Side-chain changes in a nanobody designed against an Rha family regulator

The site on this target, an Rha family transcriptional regulator from Oscillospiraceae, places charged and greasy side chains close together on a largely helical surface. A binder has to cover the nonpolar groups without burying charges that lack a partner. All structures were computed, and every gain or loss in binding was a prediction, not a measurement.

Target sequence: MDDIKNYNPAEAETLDSREVAEMVGKQHKHLLRDINGYIENMKQGTEPKVGLSAAELKIEPSEFFIPSTYTDSTGRELPCFLVTKKGCEFIANKLTGEKGTKFTHLISLLFLIH

Starting nanobody: QVQLVETGGGLVQAGGSLRLSCAASGRTTNFLPLAWFRQAPGTEREFVALILRHDTTFYADSVKGRFVISRDNDKNMAYLQMNSLKSEDTAIYYCGAFNLDNPGVGGLFDSFAYWGQGTQVTVSS

Residues were numbered sequentially along each chain, not by an antibody scheme, and belong to the nanobody unless assigned to the target. Initially, CDR2 lay against target Arg18, Glu19 and Glu22 and reached target Leu110 and Ile113, while CDR3 ran along the target helix from Lys102 to Ile113. Each candidate was compared with the parent sequence, meaning the best design up to that point.

With glutamate in place of Leu50 in CDR2, the first candidate underperformed the parent sequence by a wide margin in silico. The leucine had only grazed target Leu110 and Ile113, yet the glutamate version could not be placed reliably on the target. A charge beside these nonpolar residues was probably costly to bury.

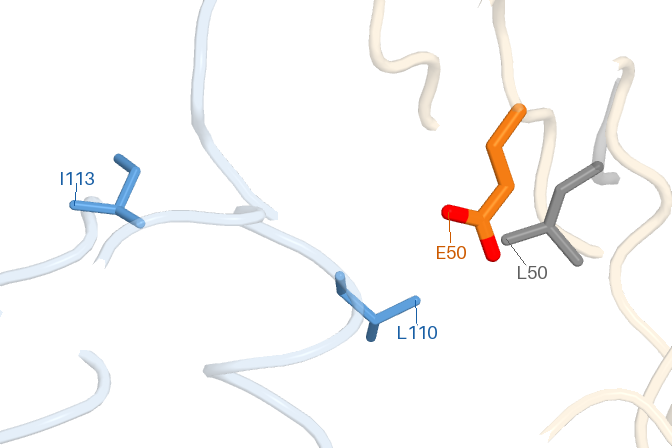
Glutamate in place of Leu50 near target Leu110 and Ile113, with the old side chain gray, the new one orange and target residues blue, as in all close-ups. Only one of the repeated predictions is pictured each time, with dashes for its possible hydrogen bonds; some don't hold up in repeat predictions, and the text doesn't count them.

Tyrosine in place of Gly104 and proline in place of Gly107, both in CDR3, made the modelled interaction much weaker. Gly104 had formed a backbone hydrogen bond to target His105, and Gly107 had brushed target Leu109. No dependable binding arrangement emerged. The loop may have needed a shape that glycine permits, but neither change was tested alone.

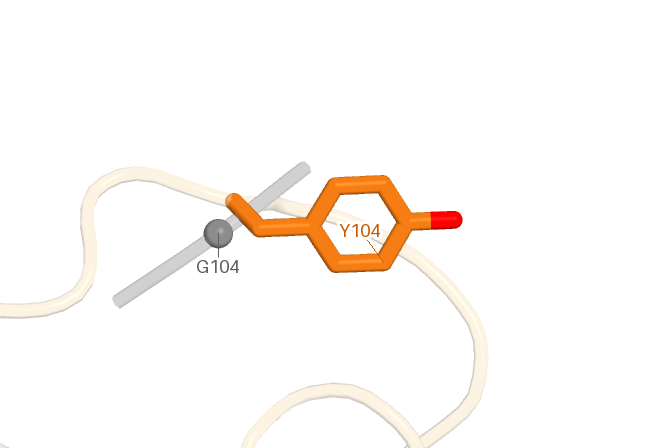
Tyrosine in place of Gly104, with no target residue near enough to draw.

Tyrosine in place of Asp101 in CDR3 left the modelled interaction essentially unchanged. A backbone hydrogen bond to target Lys102 gave way to packing and a hydrogen bond with target Glu22. This exchange, with some added contacts elsewhere, brought no net advantage, and Asp101 stayed.

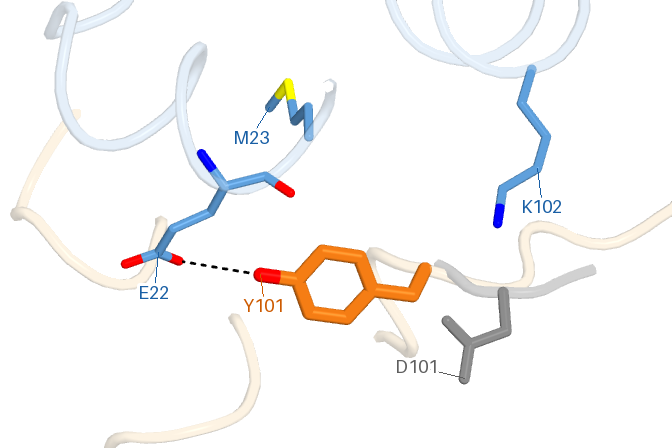
Tyrosine in place of Asp101, with target Glu22, Met23 and Lys102.

A candidate with phenylalanine in place of Leu52 in CDR2 greatly outperformed the parent sequence in silico. Leucine had packed only against target Glu19, whereas the ring also reached target Leu15, Met23 and Leu110. Thr56 additionally gained packing on target Leu15 and a hydrogen bond to the backbone of target Asp16. The larger side chain seemed to fill a nonpolar recess between two helices, and Phe52 was carried forward.

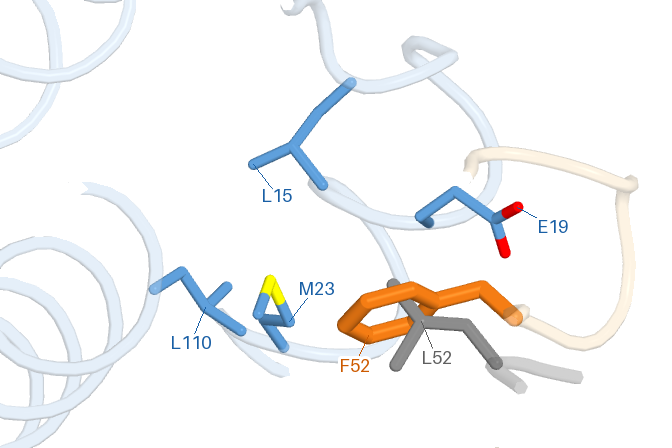
Phenylalanine in place of Leu52, with target Leu15, Glu19, Met23 and Leu110.

Isoleucine in place of Leu100 and methionine in place of Val105, both in CDR3, performed about as well as the parent sequence in silico. Ile100 packed against target Met23, which leucine had only skimmed, while residue 105 remained at the fringe of target His105. That histidine gained a hydrogen bond from the Gly106 backbone but lost packing from Pro103. Neither change was kept.

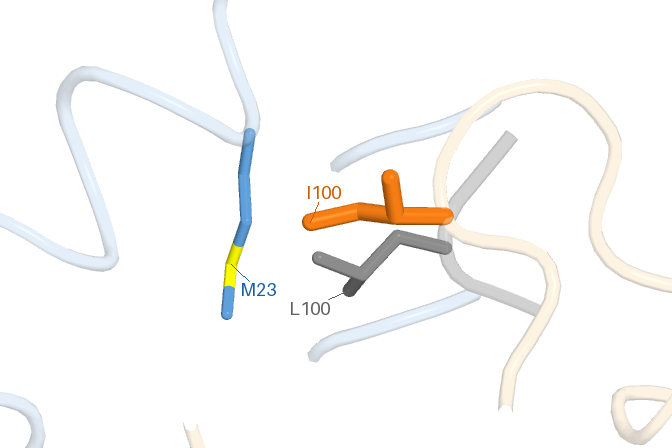
Isoleucine in place of Leu100, with target Met23.

With phenylalanine in place of His54 in CDR2 and valine in place of Pro103 in CDR3, the modelled interaction became stronger. Phe54 gave up histidine's hydrogen bonds to target Arg18 and Glu22 but still packed on target Arg18 and Glu19. Val103, like proline, lay against target His105 and Leu106. New backbone hydrogen bonds joined Arg53 to target Glu19 and Gly106 to target His105, although Phe52 lost its packing on target Leu15. Both loops may have settled more favorably, but the credit could not be divided. Both changes entered the parent sequence.

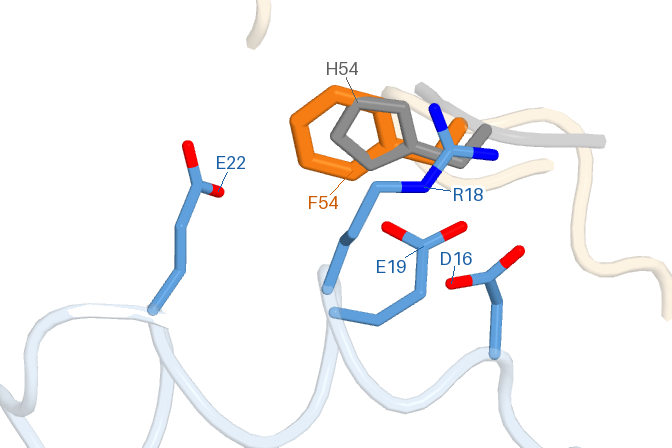
Phenylalanine in place of His54, with target Asp16, Arg18, Glu19 and Glu22.

Tyrosine in place of Arg53 in CDR2 underperformed badly in silico. The backbone hydrogen bond to target Glu19 survived, but the salt bridge to target Glu22 disappeared. A neutral ring apparently could not replace a positive charge beside this acidic patch.

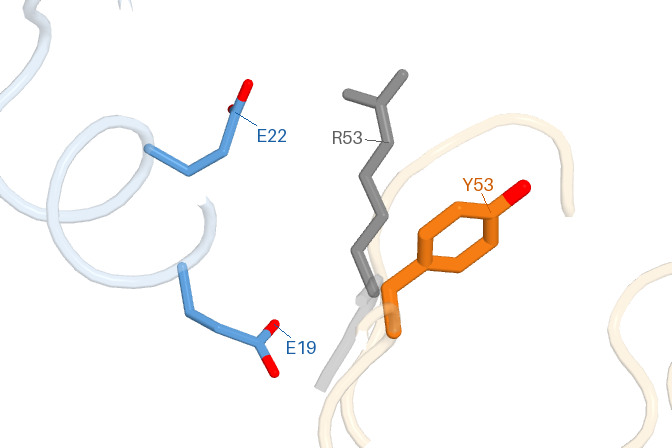
Tyrosine in place of Arg53, with target Glu19 and Glu22.

Glutamine in place of Phe52 left the modelled interaction far weaker. The ring had rested on target Glu19, Met23 and Leu110, and without it the position of the nanobody became uncertain. A flexible polar amide was probably ill suited to that greasy recess.

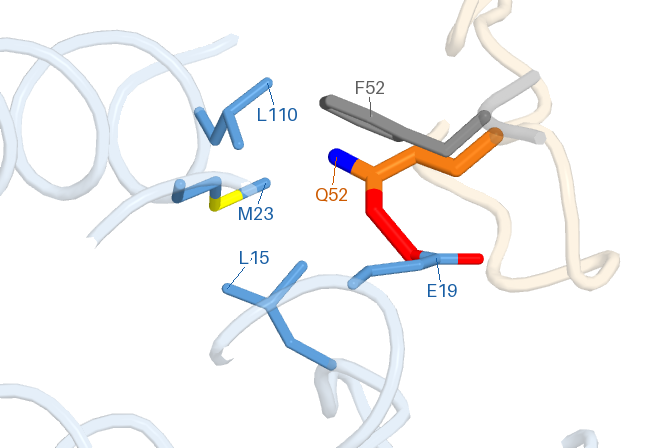
Glutamine in place of Phe52, with target Leu15, Glu19, Met23 and Leu110.

The candidate with lysine in place of Arg53 and valine in place of Leu100 underperformed in silico. Lysine preserved the salt bridge to target Glu22 but lacked the backbone hydrogen bond to target Glu19, and the shorter valine lost a marginal contact with target Leu106. Either could have contributed, so keeping the charge did not guarantee an equivalent design.

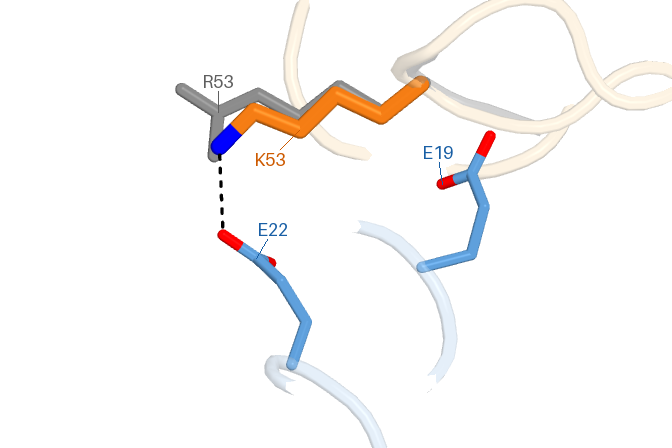
Lysine in place of Arg53, with target Glu19 and Glu22.

When leucine in place of Phe52 was paired with proline in place of Arg53, the modelled interaction weakened sharply. Leucine no longer reached target Met23 or Leu110. Proline, which has neither a charge nor a backbone NH, lost both the salt bridge to target Glu22 and the hydrogen bond to target Glu19. Both losses plausibly mattered.

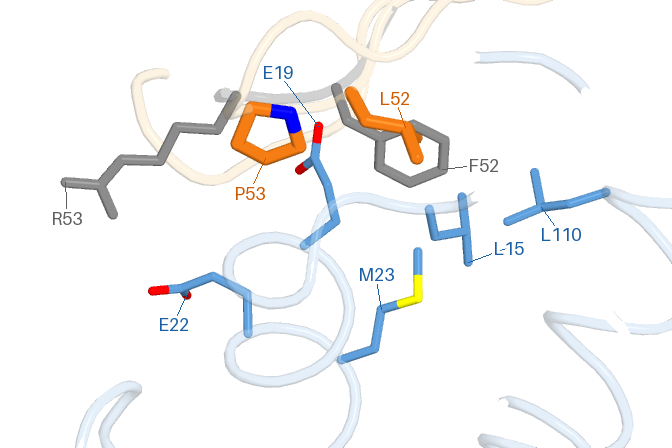
Leucine in place of Phe52 and proline in place of Arg53, with target Leu15, Glu19, Glu22, Met23 and Leu110.

Leucine in place of Phe54, together with leucine in place of Gly106 in CDR3, fell far short of the parent sequence in silico. Leu54 retained the ring's contacts, but residue 106 lost its backbone hydrogen bond to target His105. Arg53 and Asp55 also lost theirs to target Glu19, and Thr56 its bond to target Asp16. Both loops appeared disturbed, with neither change isolated as the cause.

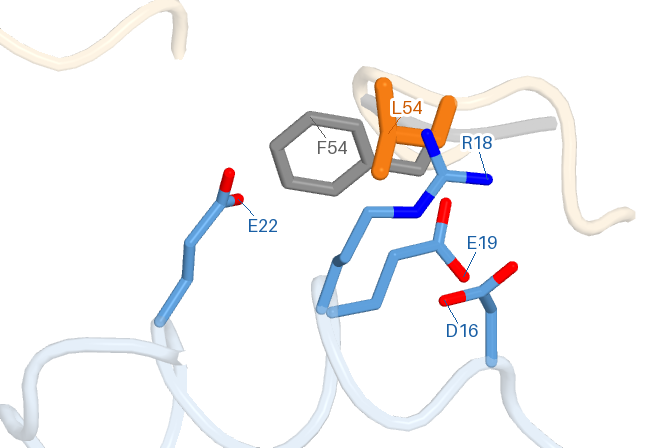
Leucine in place of Phe54, with target Asp16, Arg18, Glu19 and Glu22.

Lysine in place of Tyr59 in CDR2 made no appreciable difference to the modelled interaction. Tyrosine had made glancing contact with target Glu13 and Ile113. Lysine merely approached target Glu13 without forming a salt bridge, and the parent sequence was retained.

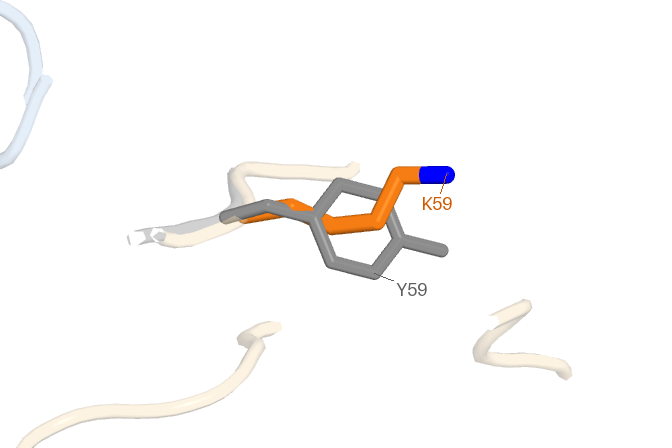
Lysine in place of Tyr59, with no target residue within drawing range.

Leucine in place of Phe52, this time with alanine in place of Leu100, gave a much weaker modelled interaction. Packing on target Met23 and Leu110 was again lost, while alanine gave up only a faint contact with target Leu106. Given the earlier single change at position 52, removal of the ring was the likelier cause.

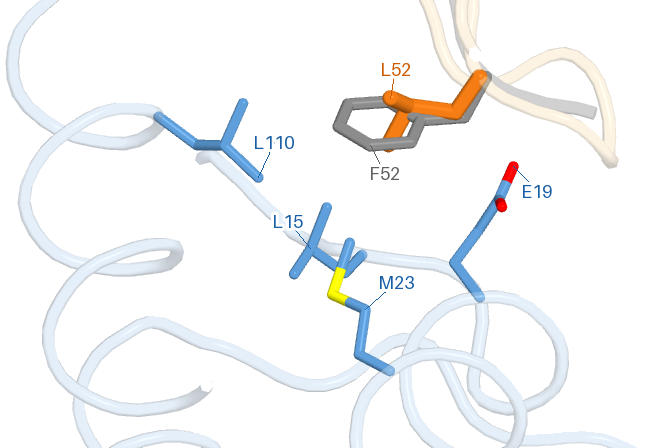
Leucine in place of Phe52, with target Leu15, Glu19, Met23 and Leu110.

Phenylalanine in place of Val103 roughly matched the parent sequence in silico. It still packed on target Leu106 and exchanged target His105 for target Lys102. The position seemed to accept extra bulk without profiting from it, and valine remained.

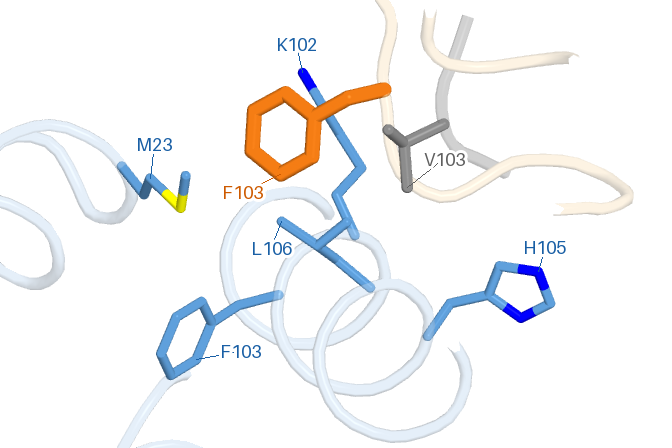
Phenylalanine in place of Val103, with the target's Met23, Lys102, Phe103, His105 and Leu106.

With leucine in place of Thr56 in CDR2 and valine in place of Ser111 in CDR3, the modelled interaction was greatly weakened. Leu56 still packed on target Leu15 and Glu19 but, lacking a hydroxyl, lost hydrogen bonds to target Glu19 and the target Asp16 backbone. Residue 111 stayed marginal to target Leu109. The missing hydroxyl was the more evident explanation, though it was not tested separately.

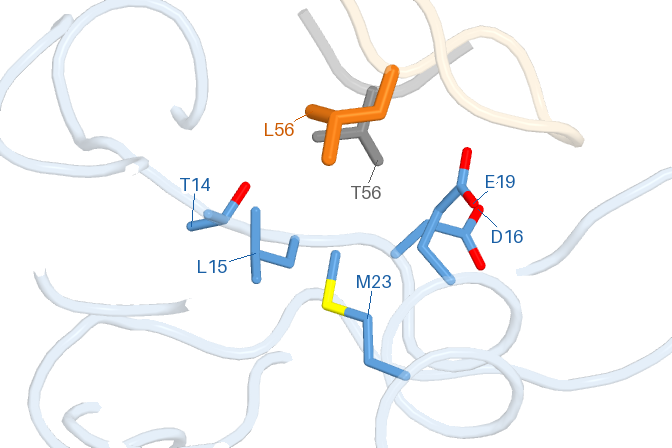
Leucine in place of Thr56, with target Thr14, Leu15, Asp16, Glu19 and Met23.

Glutamate in place of both Phe52 and Phe54 underperformed severely in silico. The nanobody bound differently in the model, with Glu52 against target Leu57 and forming a salt bridge to target Lys58, on which Glu54 also packed. Two acids where rings had covered target Glu19 would probably have been repelled from the original site.

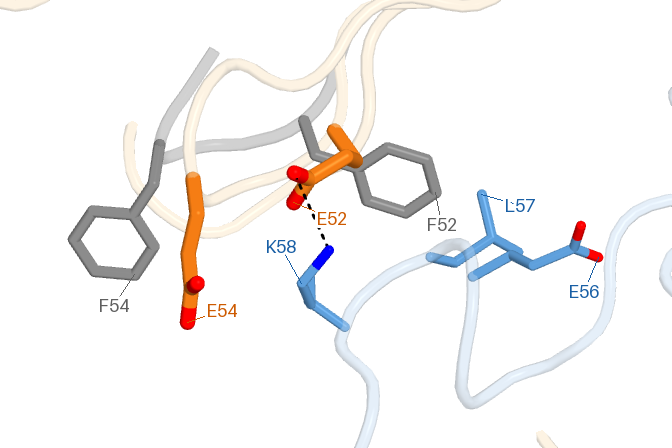
Glutamate in place of Phe52 and Phe54, with target Glu56, Leu57 and Lys58 and the parent nanobody superimposed on the candidate.

Isoleucine in place of Leu100, combined with glutamine in place of Ser111, outperformed the parent sequence in silico. Ile100 again packed against target Met23, and the longer Gln111 rested on target Leu109, which serine had scarcely reached. Val103 lost its packing on target His105. Isoleucine had brought no gain in its earlier pairing, which hinted at a role for glutamine, but the background had also changed. Both were carried forward.

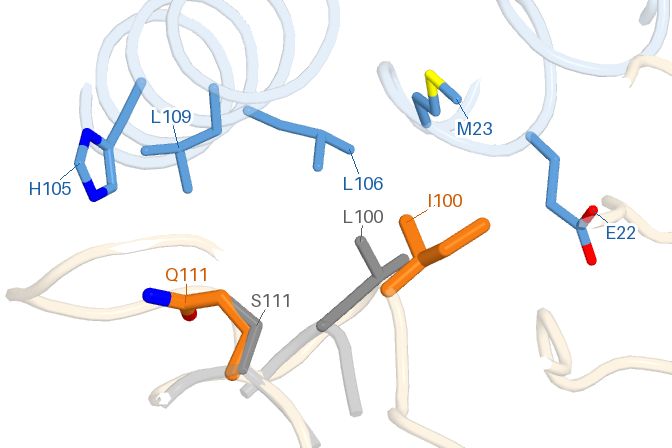
Isoleucine in place of Leu100 and glutamine in place of Ser111, with target Glu22, Met23, His105, Leu106 and Leu109.

Leucine in place of Phe58 in CDR2 and glycine in place of Leu108 in CDR3 weakened the modelled interaction drastically. Phe58 had covered target Glu13, Leu15, Leu110 and Ile113, whereas leucine only brushed target Ala12 and Leu110. Gly108 lost the packing on target Ile113, and the nanobody shifted. Together the changes probably stripped too much cover from this nonpolar patch.

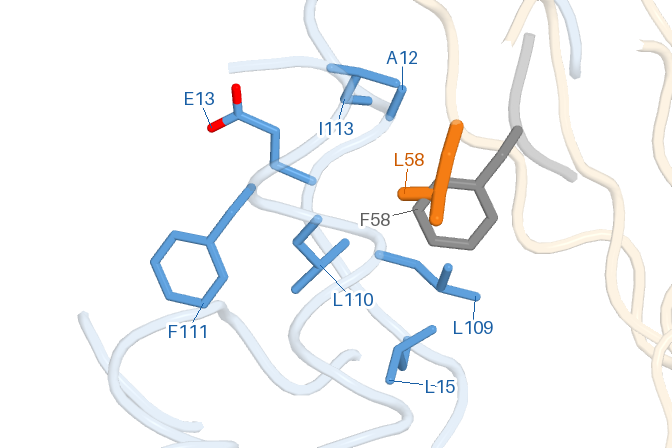
Leucine in place of Phe58, with target Ala12, Glu13, Leu15, Leu109, Leu110, Phe111 and Ile113.

Tryptophan in place of Phe31 in CDR1 and arginine in place of Gly104 left the modelled interaction about the same, and neither was adopted. Residue 31 made no lasting target contact in either form, and Arg104 kept the backbone hydrogen bond to target His105. Glycine was therefore dispensable here, suggesting that the earlier loss arose from Pro107 or from tyrosine specifically.

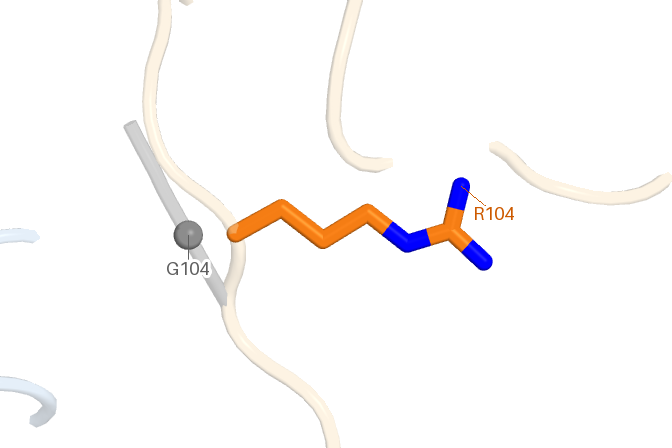
Arginine in place of Gly104, with no target residue close enough to show.

The best design overall carried Phe52, Phe54, Ile100, Val103 and Gln111. It far outperformed the starting nanobody in silico, and its interface was predicted with confidence.

Final nanobody: QVQLVETGGGLVQAGGSLRLSCAASGRTTNFLPLAWFRQAPGTEREFVALIFRFDTTFYADSVKGRFVISRDNDKNMAYLQMNSLKSEDTAIYYCGAFNIDNVGVGGLFDQFAYWGQGTQVTVSS

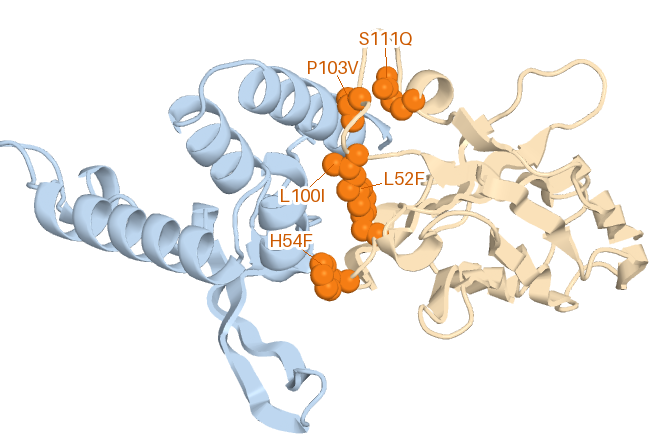
The final complex, with the target pale blue, the nanobody pale orange and side chains that differ from the start as orange spheres.

The predictions favored a binder built around CDR2. The clearest preferences, each supported by single changes, were phenylalanine at 52, against target Met23 and Leu110, and arginine at 53, paired with target Glu22. Paired changes gave less direct support to a hydroxyl at 56, for target Asp16 and Glu19, and to large nonpolar side chains at 58 and 108, over target Ile113. Phe54 with Val103, and Ile100 with Gln111, were favored as pairs, while the backbone at 104 and 106 held target His105. Positions 31, 59 and 101 tolerated the changes tried without gain. The predictions argued against acids near the nonpolar patch or target Glu19, smaller or polar side chains at 52, loss of the charge at 53 and, more tentatively, replacement of the glycines at 106 and 107.